Scientist: The target is a bacterial winged helix-turn-helix domain-containing protein: MKSKLEMQDRIIESAGMIYNYLSDKGEVTLNKMSKDLDLEQNMISMGLGWLSREDKLSYTRKPKSVTVKLV

The starting binder is a nanobody, numbered sequentially along its chain: QVQLQESGGGLVQPGGSLRLSCAASGSSVSDYIMGWYRQDPGKGRELVALIADLDVALYAGSVKGRFTISRDNAKNTVYLEMSSLKPEDTAVYYCNALKYGYGSPNERFWGQGTQVTVSS

Backbone model:
């Protein structure tokens, strides 16, 4: 089965993967998330955007980084 | 590794309701992002809903507010509760298990599909 989907569907799937990653890891830096997830960087960014719009994420600014966790 | 069997499809009038079931065997549904997809003849398969950890549901915009995805880990079954059905919801509905691991390739497993027809 070819797994290619419309762009919006890929974003929602990436959001699900990110959700499960944060459920497992807790609070992480955006850099650590990007290194750990086997997703294209644009899909990671758009998936984070989807979860943020759904009010699922909490971001914390730090002097040299941004961390994210589930609400 | 996981095997999926959908059921609950049928013919329903517009405005009606159906509940689809996806019984899984061989692996626990809790190890996957479980989802429902649908396909009209001659068109691509499209996402309907996903259920992630802690039973968090994500929906395509066209079904949000009308469909509810849920999971019963004890019965190893995923459900799609469909209400306010419209003719454009007519499709074959497929259950999907998506395995995602850090540093491993993503894998997908599909059921055989169940037909939903919304027609007066």
């Amino acid at each position: 089965m070819k797994s290619k989907l419309e762009m919006q569907d890929r974003i929602i799937e990436s959001a699900g993967m990110i959700y499960n990653y944060l459920s497992d890891k807790g609070e992480v830096t955006l850099n650590k998330m990007s290194k750990d997830l086997d997703l294209e960087q644009n899909m990671i960014s758009m998936g984070l955007g989807w979860l943020s719009r759904e009010d699922k994420l909490s971001y914390t600014r730090k002097p040299k980084s941004v961390t994210v966790k589930l609400v | 590794q996981v095997q999926l069997q959908e059921s609950g499809g049928g013919l329903v009038q517009p405005g009606g309701s159906l509940r689809l079931s996806c019984a899984a065997s061989g692996s626990s549904v809790s190890d996957y992002i479980m989802g429902w997809y649908r396909q009209d003849p001659g068109k691509g398969r499209e996402l309907v809903a996903l259920i992630a950890d802690l039973d968090v549901a994500l929906y395509a915009g066209s079904v949000k507010g009308r469909f509810t995805i849920s999971r019963d880990n004890a019965k190893n079954t995923v459900y799609l509760e469909m209400s306010s059905l419209k003719p454009e919801d007519t499709a074959v509905y497929y259950c999907n298990a998506l395995k995602y691991g850090y540093g491993s390739p993503n894998e997908r497993f599909w059921g055989q599909g169940t037909q939903v027809t919304v027609s007066s």

Colleague: All the structures and binding changes here are computed predictions, not measurements.

Scientist: Would the binder bind better or worse after changing its CDR3 Ser104 to Tyr?

Colleague: Far worse, by prediction. Serine only grazes the target's Asp38, and with tyrosine the model finds no reliable binding arrangement. So faint a contact doesn't explain the loss.

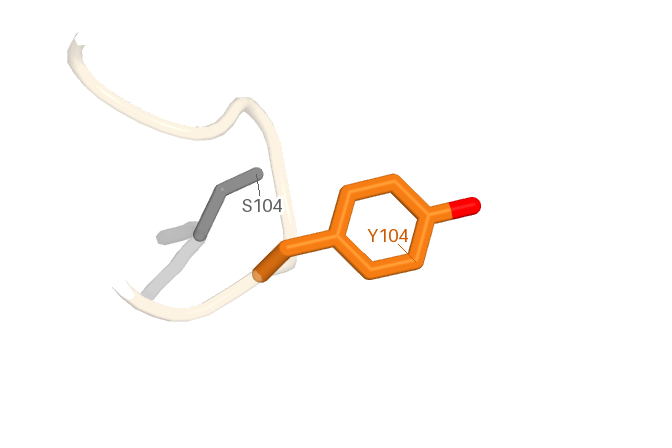
Ser104 to Tyr overlaid on the earlier pose, with the old side chain gray, the new one orange, and no target residue (blue in these close-ups) near enough to draw. Each close-up shows one of several predicted models, with close polar atoms joined by dashes; the text follows the consensus of the predictions, so the two can differ.

Scientist: What would you expect from Tyr59 to Leu in CDR2, together with Leu98 to Phe in CDR3?

Colleague: Much weaker binding, likely. Tyr59 brushes the target's Ile12 and Trp50, while Leu98 rests against its Met17. The variant has no dependable placement, and either change could be responsible.

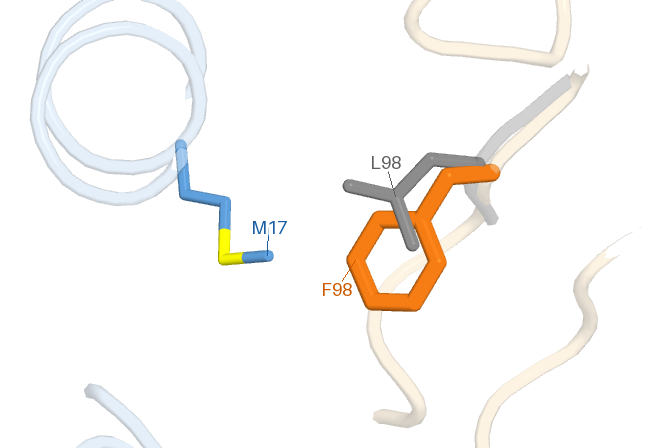
Leu98 to Phe overlaid on the earlier pose, beside target Met17.

Scientist: Consider Tyr100 to Gln in CDR3. Does it raise, lower or preserve binding?

Colleague: It raises predicted binding. Tyrosine lies against the target's Met17. Glutamine keeps that contact and hydrogen-bonds to the methionine's backbone, which its flexible amide may be better placed to reach. The binder's Asn106 also engages target Asp38, although binder Lys64 loses its salt bridge to target Glu54. With Gln100, this becomes the best design so far.

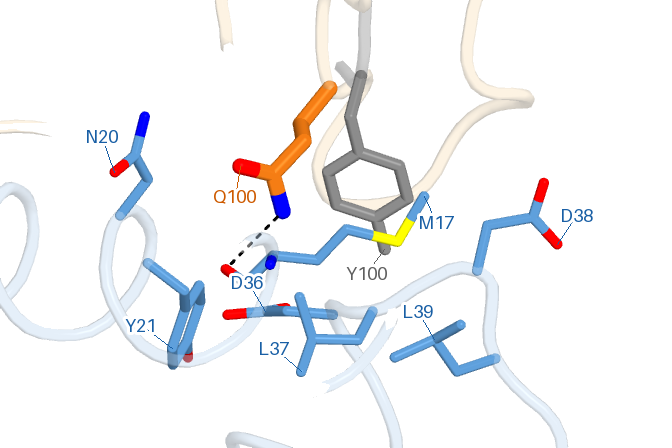
Tyr100 to Gln among target residues including Met17, Asn20, Tyr21 and Asp38.

Scientist: Building on that, is binding better or worse with CDR2 Asp53 to Phe?

Colleague: Worse, the model suggests. Aspartate hydrogen-bonds to the target's Asn20 and Ser23, though it sits near the like-charged Asp24. Phenylalanine removes that repulsion and keeps the packing and the backbone bond to Asn20, but forfeits the side-chain hydrogen bonds. Those apparently matter more.

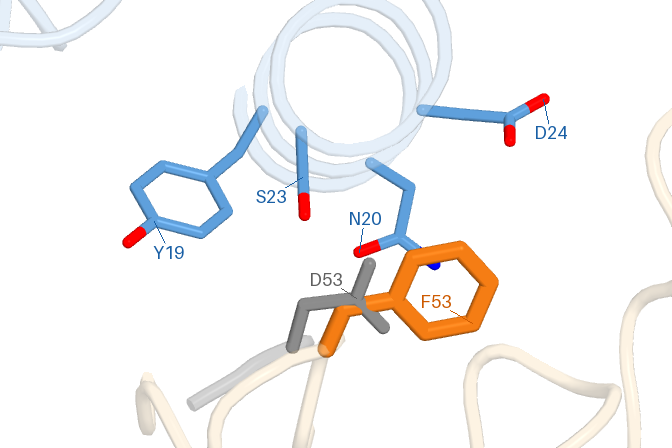
Asp53 to Phe near target Tyr19, Asn20, Ser23 and Asp24.

Scientist: What should I expect from Tyr32 to Phe in CDR1 plus Arg108 to Pro in CDR3?

Colleague: Expect far weaker binding. Tyr32 hardly reaches the target's Asn20, and Arg108 forms a salt bridge with its Glu13. No convincing complex emerges afterward. Proline might distort the loop, but this step can't separate the changes.

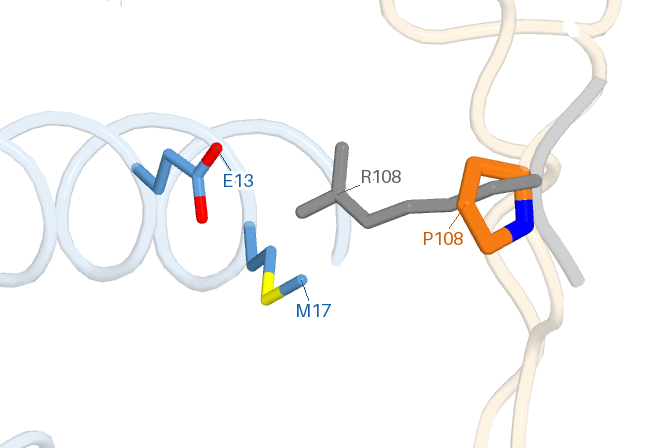
Arg108 to Pro overlaid on the earlier pose, near target Glu13 and Met17.

Scientist: Take Gly103 to Phe in CDR3. Does binding rise, fall or hold?

Colleague: It is predicted to fall. Glycine's backbone hydrogen-bonds to the backbone of the target's Asp36. Phenylalanine merely leans on that residue, and the binder's Asn106 stops packing against target Asp38. Glycine's flexibility may be what lets the backbones meet.

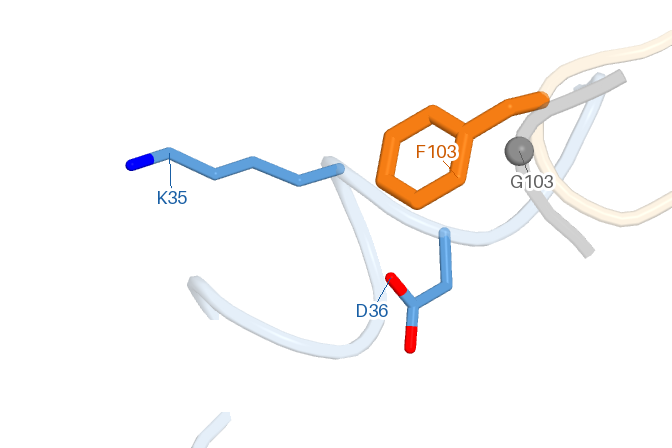
Gly103 to Phe beside target Lys35 and Asp36.

Scientist: Would Ala52 to Phe with Asp53 to Leu, both in CDR2, be better or worse?

Colleague: Far worse, in the prediction. Ala52 skims the target's Gly16, Tyr19 and Asn20, and leucine can't reproduce Asp53's side-chain hydrogen bonds. The model can't place this variant with confidence. Crowding and lost polarity are both plausible, but neither is isolated.

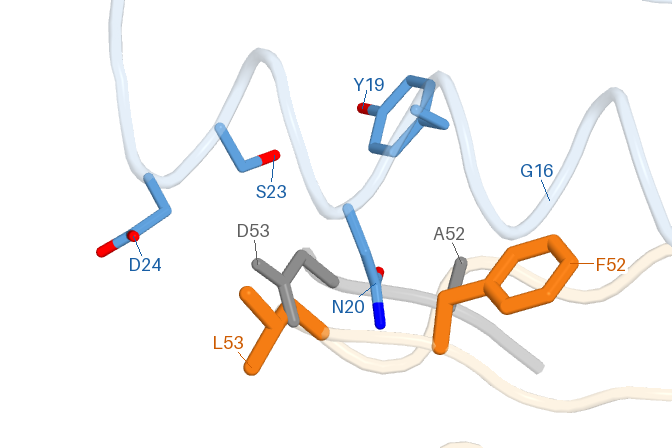
Ala52 to Phe and Asp53 to Leu near target Gly16, Tyr19, Asn20, Ser23 and Asp24.

Scientist: What would you expect from Arg108 to Tyr alone?

Colleague: Expect roughly unchanged binding. The salt bridge to the target's Glu13 disappears, and tyrosine makes only glancing contact with Glu13 and Met17. The bridge therefore seems dispensable, so its loss alone is unlikely to explain the variant containing proline. Arginine stays.

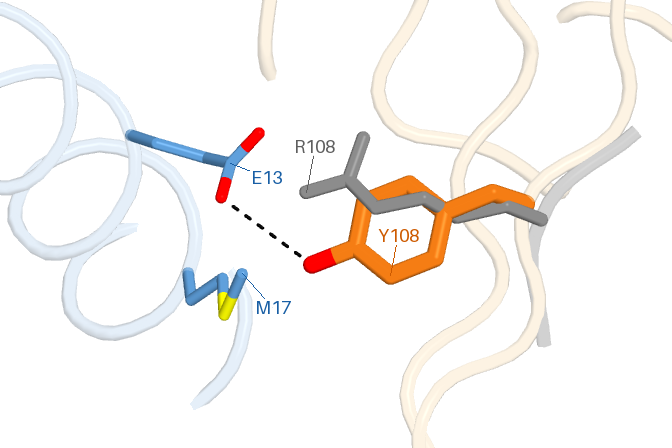
Arg108 to Tyr near target Glu13 and Met17.

Scientist: Consider Ala52 to Gln. Does it raise, lower or preserve binding?

Colleague: It lowers predicted binding sharply. Glutamine presses against the target's Gly16 and Tyr19 more than alanine does, but the neighboring binder Asp53 loses its backbone and side-chain hydrogen bonds to target Asn20. A larger residue probably pushes the loop out of position, which would also fit the variant containing Phe52.

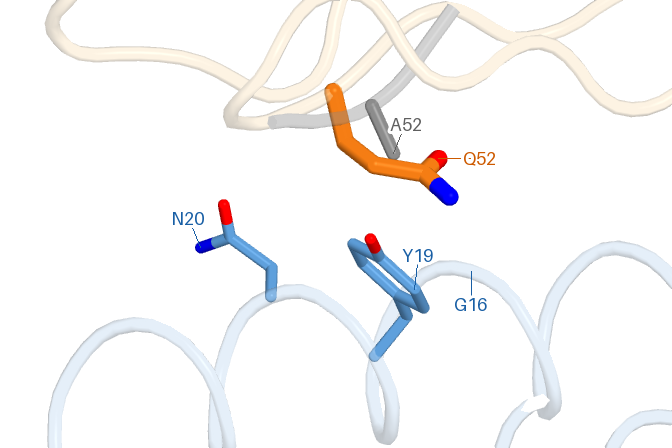
Ala52 to Gln beside target Gly16, Tyr19 and Asn20.

Scientist: Is the binder better or worse with Leu98 to Gln in CDR3?

Colleague: Worse, according to the model. Both side chains contact the target's Met17, but a polar amide is presumably a poorer partner for that greasy side chain than leucine is. The binder's Asn106 also loses its packing against target Asp38.

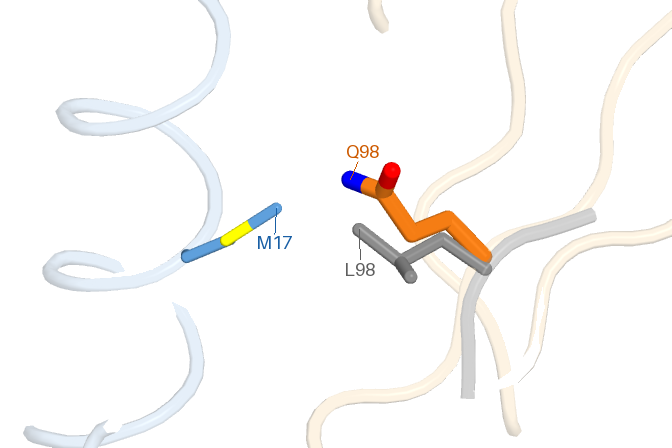
Leu98 to Gln beside target Met17.

Scientist: And what would you expect from Asp53 to Asn?

Colleague: Expect stronger binding, probably. Asparagine has nearly the same shape and keeps the hydrogen bonds to the target's Asn20 and Ser23. Being neutral and able to donate hydrogen bonds, it also turns the repulsion with target Asp24 into a bond. Asn53 joins Gln100 in the best design so far.

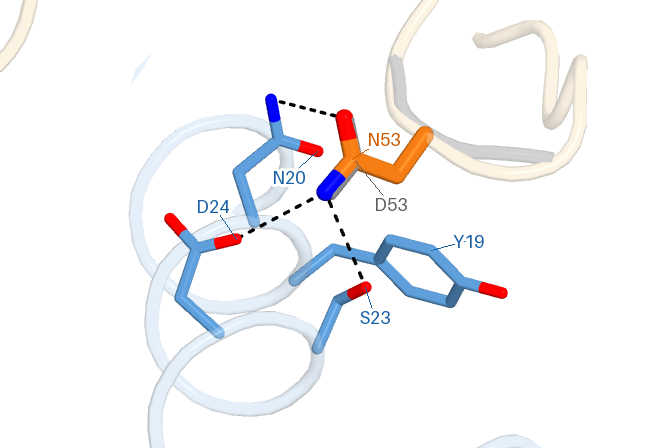
Asp53 to Asn near target Tyr19, Asn20, Ser23 and Asp24.

Scientist: From there, does Val56 to Ala in CDR2 raise, lower or preserve binding?

Colleague: It preserves predicted binding. Alanine still sits against the target's Tyr19, so valine's extra methyl groups seem to add little. With no clear gain, valine remains.

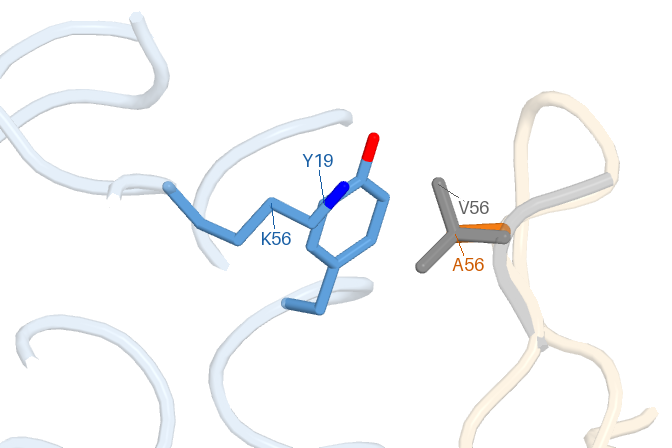
Val56 to Ala near target Tyr19 and Lys56.

Scientist: Would binding be better or worse after Tyr102 to Gly in CDR3?

Colleague: The prediction is worse. Tyrosine lies along the target's Tyr21, Asp24 and Lys25 and hydrogen-bonds to Asp24, whereas glycine holds no lasting contact. The binder's Gly103 also loses its backbone bond to target Asp36, so the loop may be loosening.

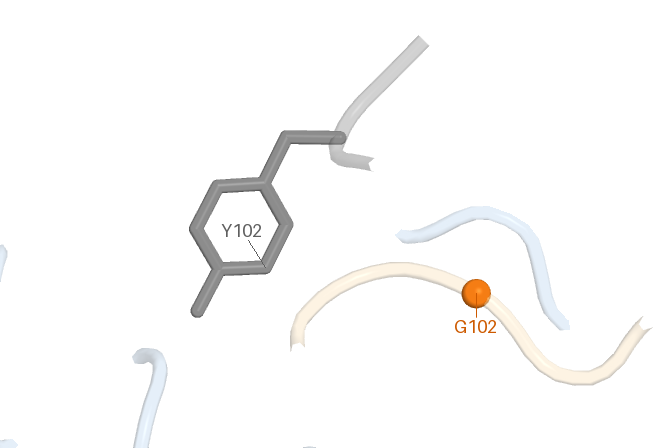
Tyr102 to Gly, with the earlier binder overlaid on the new pose and no target residue near enough to draw.

Scientist: What do you expect from Asn53 to Ser?

Colleague: Weaker binding, likely. Serine still hydrogen-bonds to the target's Asn20 and now touches Tyr19, but loses the bonds to Ser23 and Asp24. The binder's Tyr102 lets go of Asp24 too. Serine is polar, but probably too short to span this patch.

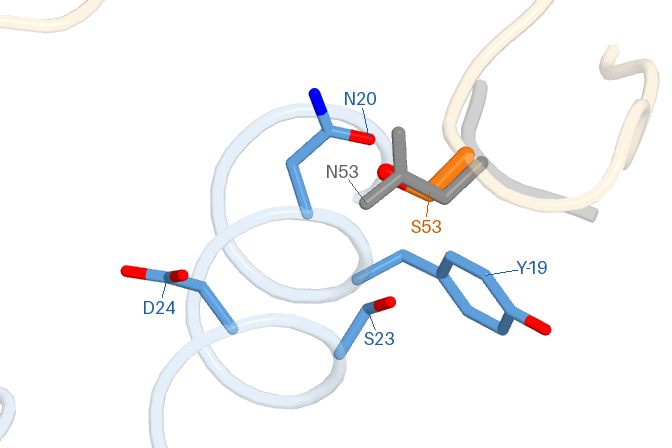
Asn53 to Ser near target Tyr19, Asn20, Ser23 and Asp24.

Scientist: Consider Ile33 to Arg in CDR1. Does binding go up, go down or hold?

Colleague: It goes far down in the model. Isoleucine nestles against the target's Met17 and Asn20. Arginine instead forms a salt bridge with target Glu13 and a hydrogen bond to its backbone, while the binder's Leu50 loses contact with Glu13. The new polar bonds apparently can't repay the lost packing.

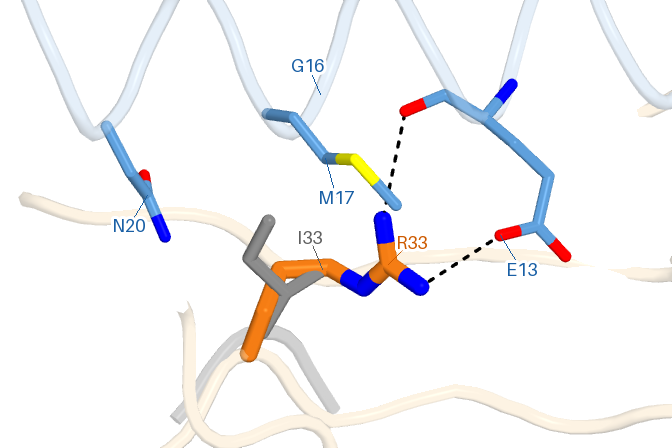
Ile33 to Arg among target Glu13, Gly16, Met17 and Asn20.

Scientist: Would Ile33 to Leu, together with Leu54 to His in CDR2, be better or worse?

Colleague: Better, as predicted by the model. Leu33 stays hydrophobic and contacts the target's Gly16 and Met17 instead of Met17 and Asn20. Leu54 only grazes target Tyr19, whereas histidine lies against it and hydrogen-bonds to it. The binder's Ala52 and Asn53 also settle against Tyr19, though Asn53 loses its side-chain bond to target Asn20. Neither change can take sole credit, and both enter the best design so far.

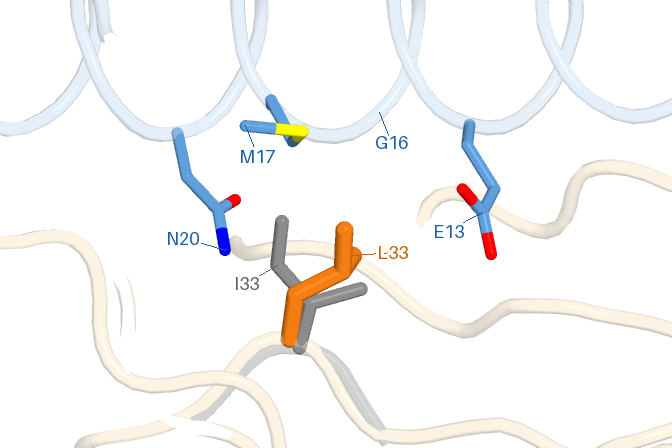
Ile33 to Leu among target Glu13, Gly16, Met17 and Asn20.

Scientist: What would you expect from Tyr102 to Asn?

Colleague: Expect about the same binding. Asparagine gives up tyrosine's contacts with the target's Tyr21, Asp24 and Lys25, but rests against Asp36, and the binder's Asn106 gains a hydrogen bond to the backbone of target Asp38. Unlike glycine, it seems to offer the loop another foothold. Tyrosine is kept.

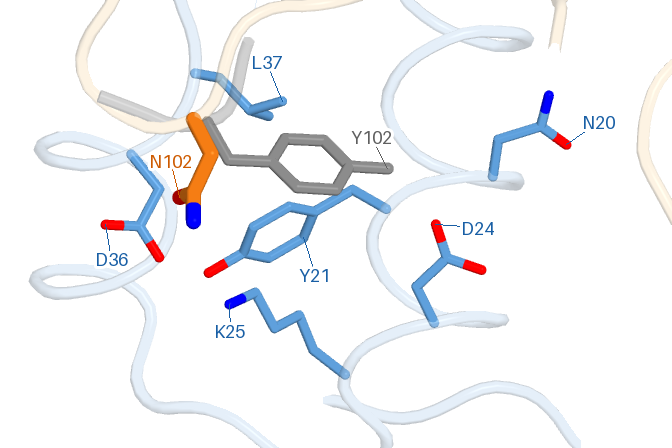
Tyr102 to Asn near target residues including Tyr21, Asp24, Lys25 and Asp36.

Scientist: Which design comes out best overall?

Colleague: The one carrying Ile33 to Leu, Asp53 to Asn, Leu54 to His and Tyr100 to Gln. It has a confidently modelled interface and is predicted to bind far better than the start: QVQLQESGGGLVQPGGSLRLSCAASGSSVSDYLMGWYRQDPGKGRELVALIANHDVALYAGSVKGRFTISRDNAKNTVYLEMSSLKPEDTAVYYCNALKQGYGSPNERFWGQGTQVTVSS

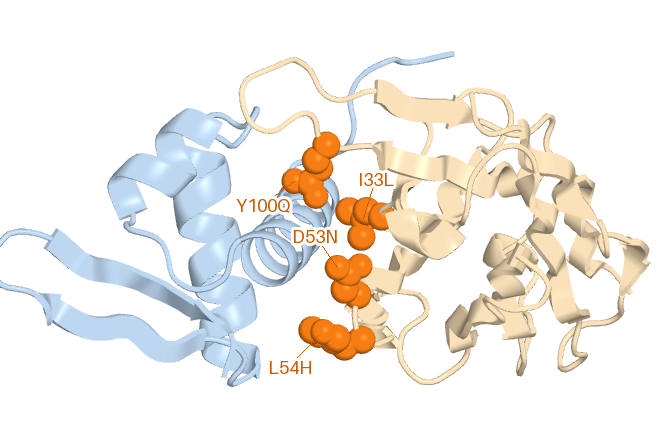
The final complex, with the target pale blue, the binder pale orange and side chains that differ from the start as orange spheres.

Scientist: So what does this target want from a binder?

Colleague: The predictions favor close packing along the target helix from Asp9 to Asp24, with well-placed polar groups. The binder's Tyr37, Leu47, Leu50 and Leu58 cover the stretch around target Ile12 and Glu13, though no step changes them. Around target Met17, the model favors aliphatic side chains at binder positions 33 and 98, and a glutamine at 100 that reaches the target's backbone.

Near target Tyr19, Asn20, Ser23 and Asp24, it favors a small residue at binder position 52 and a neutral amide at 53. Histidine at 54 is supported only alongside Leu33. Binder position 103 does better as glycine, bonding to target Asp36, while 102 seems to need a side chain that touches the target, either tyrosine or asparagine. Position 56 tolerates alanine, and 108 tolerates tyrosine.

The predictions argue against bulk at binder positions 52, 103 and 104, against an acidic, aromatic or shortened side chain at 53, and against trading the hydrophobic packing at 33 for a salt bridge.